# Editing a nanobody against a SiaC family protein

The target is a SiaC family regulatory phosphoprotein domain-containing protein from Salinivirgaceae, and the sequence here may be just one domain of it.

Target sequence: MKPLTIKATRQSPEIYLDAEDGIMKFTGKSRPEDALLFYEPVITWIKQYANNPQPQTKVVFNLEYFNSSTTKVFKSFFECLCQIKEQAKALIIEWHYHEDDEDMQDVGEELASLYGLPFTFIAYNS

Starting nanobody: QVQLVETGGGLVQPGGSLRLSCTASGFKRKIRLMTWYRQAPGKQRELVAVIVPRLDMTNYTDSVRGRFTISRDNTKNMVYLQMNSLKPEDTAVYYCNVNRGNSWGQGTQVTVSS

Modelled complex:
Amino acid sequence: MKPLTIKATRQSPEIYLDAEDGIMKFTGKSRPEDALLFYEPVITWIKQYANNPQPQTKVVFNLEYFNSSTTKVFKSFFECLCQIKEQAKALIIEWHYHEDDEDMQDVGEELASLYGLPFTFIAYNS
Amino acid sequence: QVQLVETGGGLVQPGGSLRLSCTASGFKRKIRLMTWYRQAPGKQRELVAVIVPRLDMTNYTDSVRGRFTISRDNTKNMVYLQMNSLKPEDTAVYYCNVNRGNSWGQGTQVTVSS
Repeated sequence: MKPLTIKATRQSPEIYLDAEDGIMKFTGKSRPEDALLFYEPVITWIKQYANNPQPQTKVVFNLEYFNSSTTKVFKSFFECLCQIKEQAKALIIEWHYHEDDEDMQDVGEELASLYGLPFTFIAYNS
Repeated sequence: QVQLVETGGGLVQPGGSLRLSCTASGFKRKIRLMTWYRQAPGKQRELVAVIVPRLDMTNYTDSVRGRFTISRDNTKNMVYLQMNSLKPEDTAVYYCNVNRGNSWGQGTQVTVSS
């Protein structure tokens, strides 16, 4: 599979997906006008990856902000992560949040509980 | 004091339905996450269903997906589990939990037997 790289904008995150290394990274803010359209290639990529994942997959969420339409699209993404976990492959999920952003920490905990996924919560202060 | 009371369990034939209720009281904070768990004899407690009102989202363990529905009554601080098409493997004590707290009720027994 080819790596997928999307550059950040003011309204959308930087995204880096690499099947060979088993790495997925989301960084920045997510408030695209059409979340379904923006994330379609990401969801397509992850569905394909989840069919034959690496022995270890690392996912890093470093989102300063995301809106409700992004959360709806992430349903498909988290379902793919559950598929990887069910294949008994190692899955590391990092949820980064600013230490003063209690709401972002809470959303991460809610998503982890909603999907039964093993999140590691990492606070930052810069 | 946080108190959780589960009701609505019983004996039902395979293919039958039950509706479980959980009343939550004594909370000092807003309820943000509500969860149903079950524990069969000799097994570990397992997650069954979860609802997150903030996200307007629910999720289910695979063995109950399409048969069970979690819902909430905001006006009464209650959470429900509608269980349809019940199978013998659904036999367990069912527990609710809120906000990943350490408080547990006594649970309600569900027995599915022909």

The site is a helical surface of the target. It includes acidic E102, D103, D106, E109 and E110, along with uncharged T71, V107, L111, S113, L114 and Y115.

All structures here are computed, and every verdict rests on a predicted interface rather than a measured affinity. Each round edits the best design so far, called the parent. Edits always refer to the nanobody, which is numbered sequentially rather than by an antibody scheme.

## 1. T58V

Binder T58, in CDR2, only grazes target L114. What happens when valine replaces it?

Prediction: The variant ranks about level with the parent, which stays. V58 grazes L114 too, and binder R54 picks up contact with target V107. Exchanging a hydroxyl for a methyl probably matters little at the fringe of the interface.

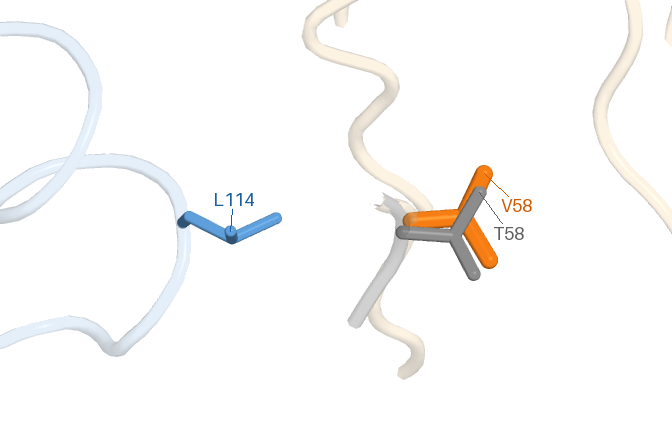
T58V beside target L114, with the old side chain gray, the new one orange and target residues blue. Each close-up shows one of several predicted models, with close polar atoms joined by dashes; the description keeps to bonds found in a majority of the models.

## 2. R54K

Binder R54, in CDR2, forms salt bridges with target D103, D106 and E110 and rests against E110. How does lysine fare here?

Prediction: It ranks far worse, and no reliable binding arrangement emerges. Positive charge alone seems insufficient. Arginine's broad guanidinium group can span neighboring carboxylates in a way that lysine's compact amino group may not.

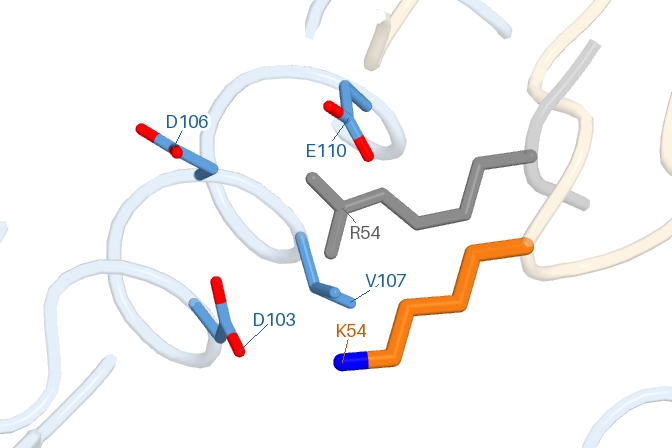
R54K with target D103, D106, V107 and E110.

## 3. V52K

In CDR2, binder V52 lies against target E110 and L114. What does a long, positive side chain do here?

Prediction: V52K is expected to reduce affinity sharply, and its placement on the target is uncertain. Although E110 offers an opposite charge, lysine may be hard to accommodate beside the nonpolar L114.

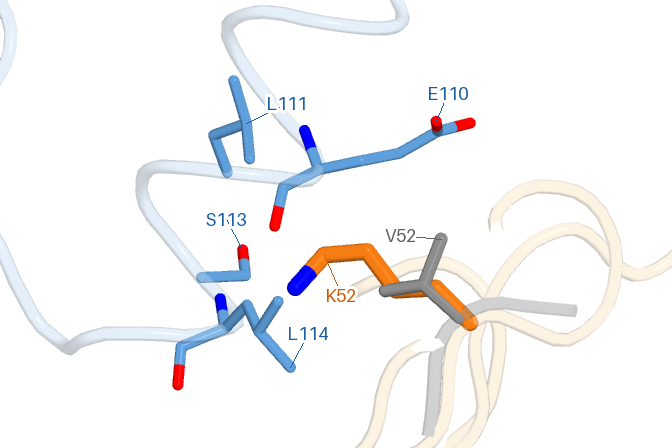
V52K with target E110, L111, S113 and L114.

## 4. V52S/R54N/M57L/N59Y

Besides V52 and R54, this round changes binder M57, which touches target K75, L114 and Y115, and binder N59, which contacts L114 and hydrogen-bonds to its backbone. How does this rewritten CDR2 compare?

Prediction: It comes out behind, without a dependable pose. Losing the arginine's salt bridges is a plausible cause, but the effects of the four edits cannot be separated.

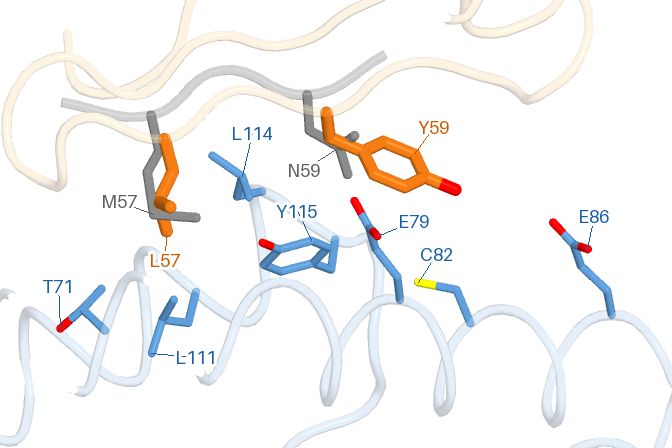
M57L and N59Y with nearby target residues, including T71, L111, L114 and Y115.

## 5. R54S

The parent's R54 reaches target D103, D106 and E110. What follows from putting a small, polar serine in its place?

Prediction: The design ranks far worse and has no well-defined pose. Serine lacks both charge and reach, so it presumably leaves the acidic cluster without a partner at this position.

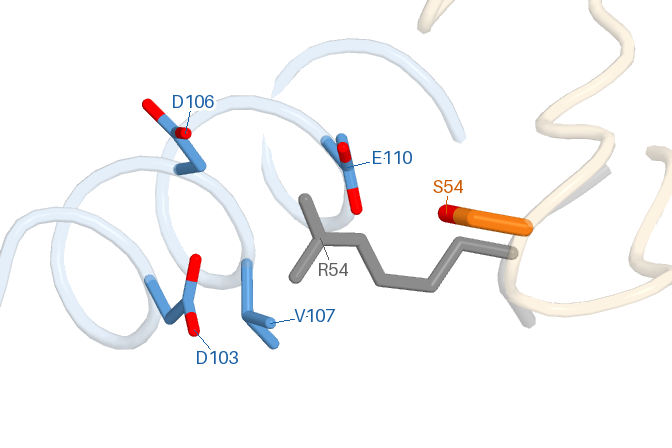
R54S with target D103, D106, V107 and E110.

## 6. N59Y

Binder N59 sits against target L114 and hydrogen-bonds to its backbone. What does tyrosine do as a lone edit?

Prediction: A large drop in affinity is expected, and the binder cannot be placed with confidence. The bulky ring probably cannot reproduce asparagine's short-range hydrogen bond. Round 4 includes this edit yet falls less far, a reminder that effects need not add up.

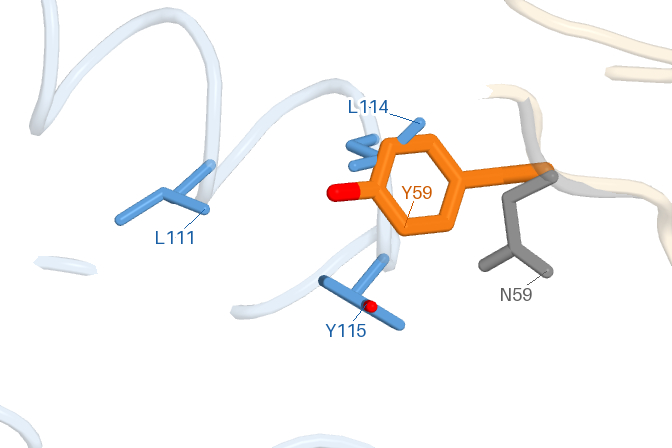
N59Y with target L111, L114 and Y115.

## 7. N59F

Phenylalanine is tyrosine without the hydroxyl. How does it compare with binder N59, the partner of target L114?

Prediction: It roughly ties with the parent and is not carried forward. The nanobody adopts a different pose, with F59 against target T71, E110, L111 and L114. New nonpolar contact may offset the lost hydrogen bond. Bulk alone therefore cannot explain round 6, and the contacts leave unclear why tyrosine fares so differently.

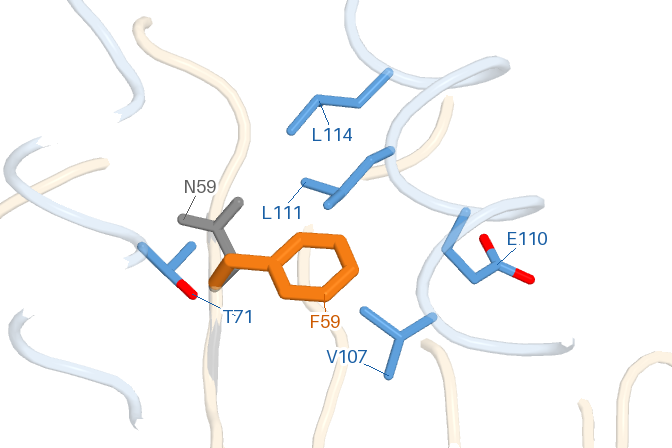
N59F with target T71, V107, E110, L111 and L114.

## 8. V52H

Binder V52 contacts target E110 and L114. What happens with histidine's polar ring in that spot?

Prediction: The ranking hardly moves, so the parent stays. The pose shifts, letting H52 hydrogen-bond to target D103 and touch V107. Binder R32 gains contact with D103 and a salt bridge to E102. Meanwhile, binder V50 leaves L114, and R54 loses its bridges to D106 and E110. The gains and losses appear to cancel.

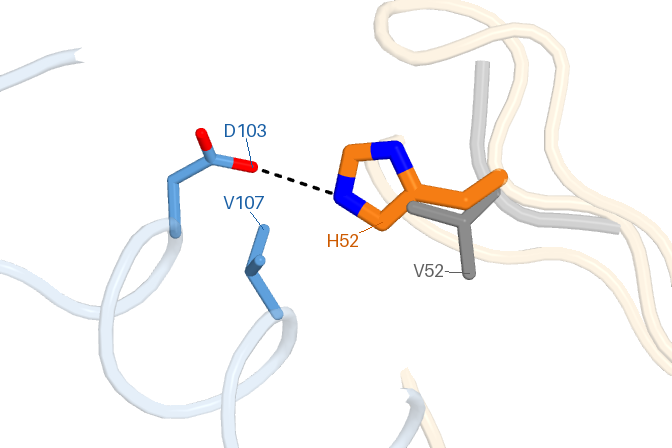
V52H with target D103 and V107.

## 9. R32Y/L33V/L55S/N59Y

In CDR1, binder R32 forms salt bridges with target D106 and E110, and L33 touches target S113. In CDR2, L55 meets target L111, and N59 bonds to the L114 backbone. What if all four change?

Prediction: The combination ranks worse, with no trustworthy pose. N59Y is harmful alone, but the other edits remove a charge and shrink nonpolar side chains, so any of them could contribute.

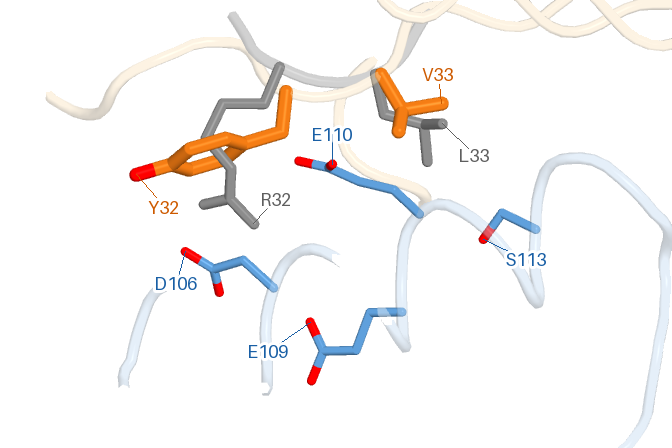
R32Y and L33V with target D106, E109, E110 and S113.

## 10. L33T/R54N/M57D/T58I

Binder L33 touches target S113, R54 pairs with the acidic cluster, M57 meets K75, L114 and Y115, and T58 brushes L114. Where does this set of replacements land?

Prediction: It lands far behind the parent, and its pose is unreliable. Removing a positive charge and adding a negative one probably suits this acidic site poorly, though no single edit can be blamed.

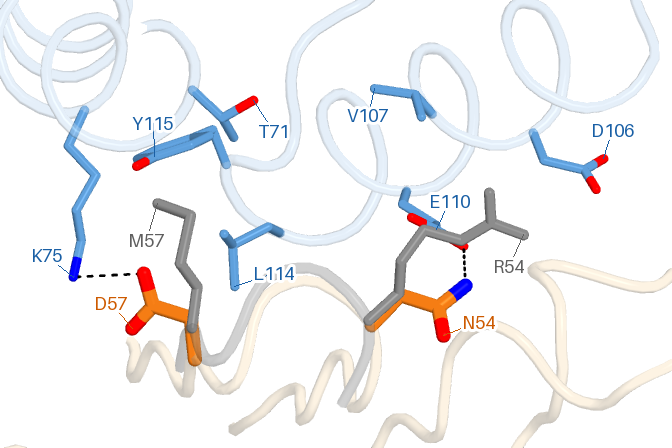
M57D and R54N with target residues including K75, D106, E110, L114 and Y115.

## 11. L33I

Binder L33 rests on target S113. Isoleucine is the same size but branches closer to the backbone. What does that change?

Prediction: L33I ranks better and becomes the parent. I33 keeps S113 and also touches target E110, while binder R54 gains contact with V107. That V107 contact also appears in the neutral round 1, so a closer fit at position 33 is the likelier explanation.

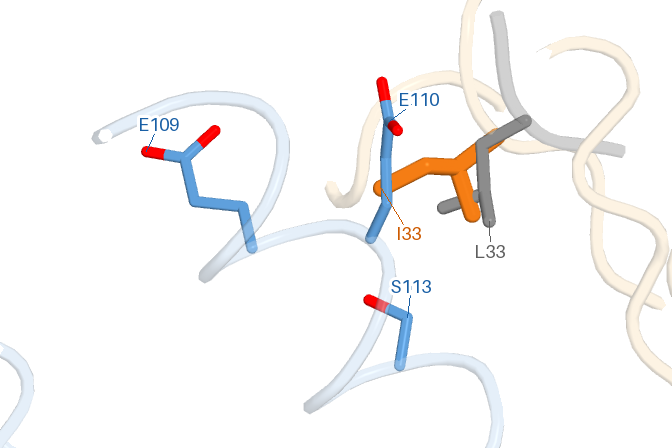
L33I with target E109, E110 and S113.

## 12. L55P

Binder L55 leans on target L111 from CDR2. How does proline fare in this loop?

Prediction: The edit is expected to reduce affinity and is dropped. P55 makes no consistent contact with the target. Binder P53 now touches target E110, and binder D62 is no longer near the like-charged target E86, but these changes seem not to repay the lost leucine contact. Proline may also constrain the loop.

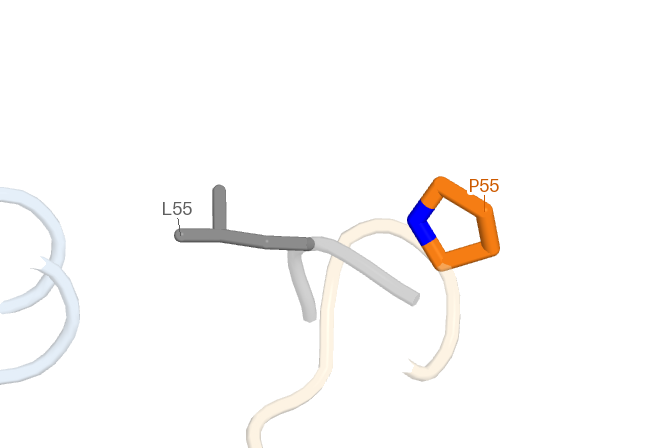
A close-up of L55P, drawn without target residues.

## 13. V50K

Binder V50, in CDR2, sits against target L114. What comes of replacing it with lysine?

Prediction: The variant ranks far worse, with no convincing placement on the target. The likely problem is a charged group pressed against leucine, where it would lose contact with water and gain little in return.

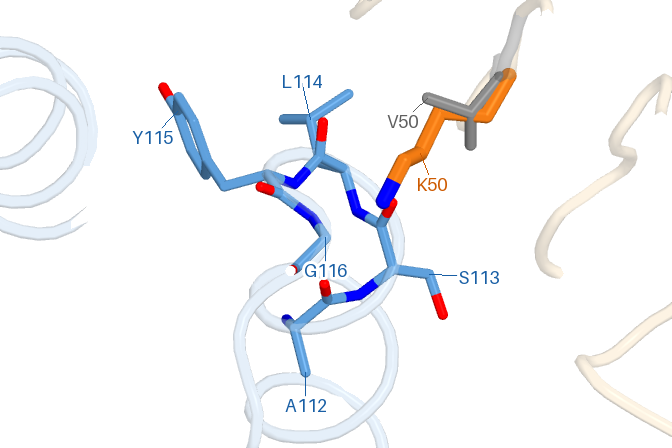
V50K with target A112, S113, L114, Y115 and G116.

## 14. V52F

Phenylalanine keeps position 52 nonpolar while enlarging it. How does it compare with the valine that touches target E110 and L114?

Prediction: It comes out far behind, and the pose is uncertain. Together with lysine, this suggests that the parent's arrangement leaves little room here. Histidine holds its ranking, but in a shifted pose with other partners.

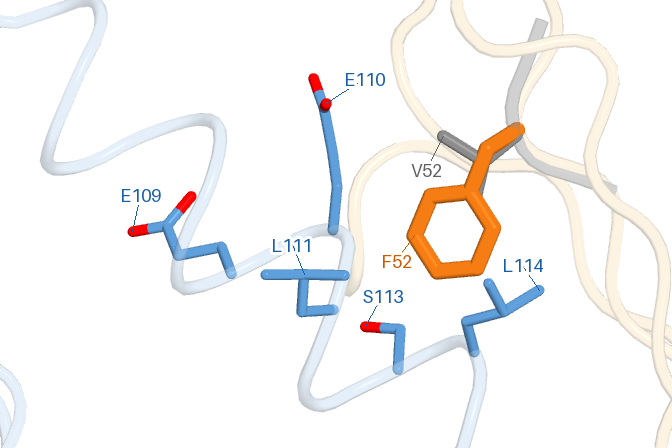
V52F with target E109, E110, L111, S113 and L114.

## 15. R100N

In the current parent, binder R100 of CDR3 lies against target S113. What does a shorter, neutral asparagine do?

Prediction: R100N is expected to enhance affinity greatly and is carried forward. N100 hydrogen-bonds to S113. The arginine has no salt bridge to lose, and a short amide may meet the serine more readily than a long, flexible chain. That small change in contacts only partly explains so large a gain.

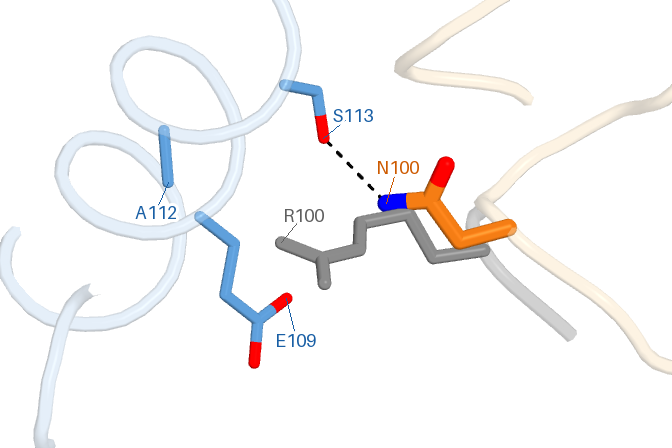
R100N with target E109, A112 and S113.

## 16. V50I

Binder V50 contacts target L114, and isoleucine lengthens it by one carbon. Which way does the ranking go?

Prediction: The variant comes out ahead and takes over as parent. I50 touches target S113 as well as L114. It probably fills a little spare room while staying nonpolar, unlike the lysine of round 13.

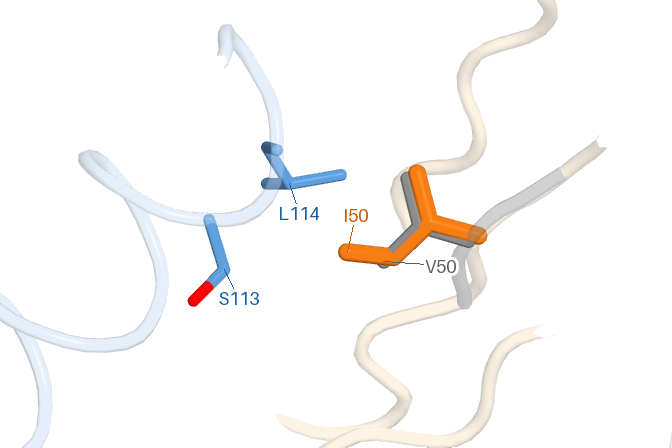
V50I with target S113 and L114.

## 17. M57G/T58I/G101I/N102D

Binder M57 now touches target K75 and L114, while T58 skims L114. Binder G101 and N102, in CDR3, have no consistent target contact. What is the joint effect of changing them?

Prediction: The set ranks better, and all four edits join the parent. G57 and I58 only brush L114, and I101 and D102 still lack a regular partner. Elsewhere, binder R32 gains a hydrogen bond to the target D106 backbone, and R32 and L55 both settle against E110. R54 gives up its D106 salt bridge and its close packing with E110. The benefit may come from loop adjustments, but no single edit can be credited.

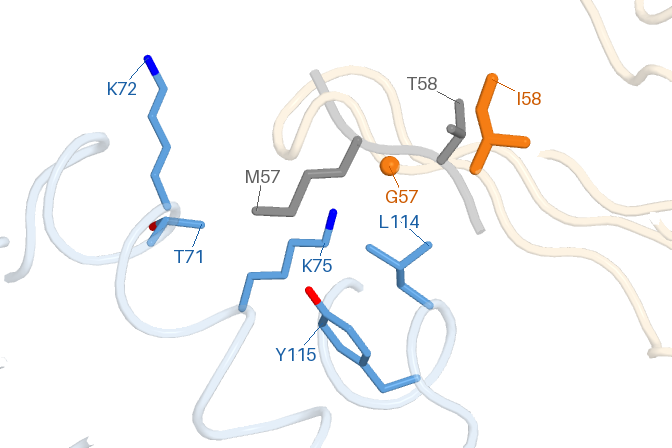
M57G and T58I with target T71, K72, K75, L114 and Y115.

## 18. R54L

In this parent, binder R54 forms salt bridges with target D103 and E110 and touches V107. How does nonpolar leucine compare?

Prediction: It ranks far worse. L54 does contact target T71, V107, E110 and L111, and makes a backbone hydrogen bond with E110. However, the salt bridges are gone, binder R32 no longer nestles against E110, and binder L55 trades E110 and L111 for K72 and K75. Added nonpolar contact apparently cannot replace arginine's pairing with the acids.

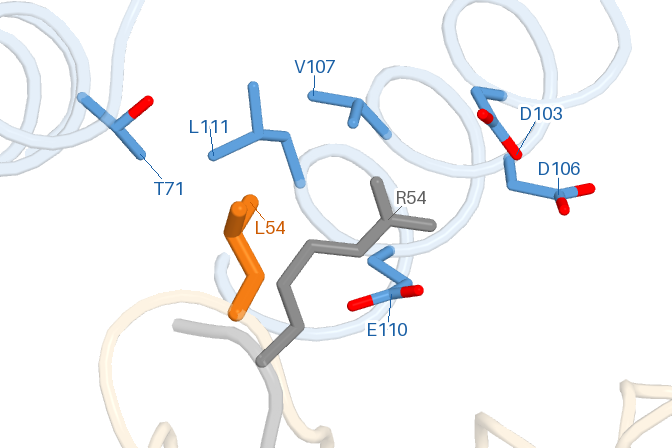
R54L with target T71, D103, D106, V107, E110 and L111.

## 19. R32Y

Binder R32 now forms salt bridges with target D106, E109 and E110 and hydrogen-bonds to the D106 backbone. What happens with tyrosine?

Prediction: Affinity is expected to fall steeply, so the parent stays. Y32 touches D106 and E110 and hydrogen-bonds to E109, but it cannot form salt bridges. Binder N100 also loses a hydrogen bond it makes to E109 in the parent. Binder R54 gains contacts with E110 and the D103 backbone, yet the missing charge seems to outweigh them.

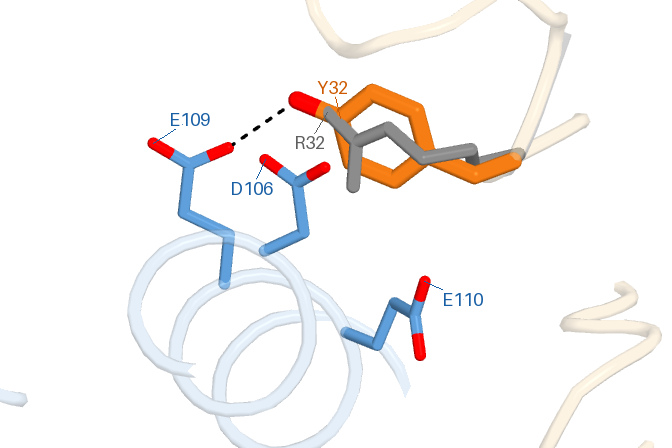
R32Y with target D106, E109 and E110.

## What the predictions favor

The best design is the one from round 17, carrying L33I/V50I/M57G/T58I/R100N/G101I/N102D. It ranks far better than the start, and its interface is predicted with confidence.

Final nanobody: QVQLVETGGGLVQPGGSLRLSCTASGFKRKIRIMTWYRQAPGKQRELVAIIVPRLDGINYTDSVRGRFTISRDNTKNMVYLQMNSLKPEDTAVYYCNVNNIDSWGQGTQVTVSS

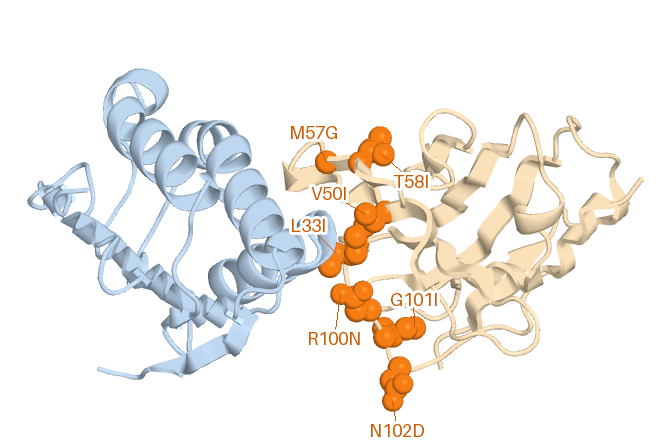
The whole final complex, with the target pale blue, the binder pale orange and side chains that differ from the start as orange spheres.

Facing target D103, D106, E109 and E110, the predictions favor arginines at binder positions 32 and 54. Every replacement tried alone at either position ranks far worse, even lysine at 54. Positive charge is not favored everywhere, however: beside target S113 and E109, position 100 does much better with a short, hydrogen-bonding asparagine.

Around target L111, S113 and L114, the predictions favor aliphatic side chains of matching size: isoleucine at binder 33 and 50, valine at 52 and leucine at 55. Binder N59 supplies a hydrogen bond to the L114 backbone. Histidine at 52 and phenylalanine at 59 are tolerated in altered poses, without gain. Peripheral position 58 appears permissive, while the changes at 57, 101 and 102 are supported only as part of a group.

The predicted choices to avoid are removing either key arginine, lysine at 50 or 52, phenylalanine at 52, proline at 55 and tyrosine at 59.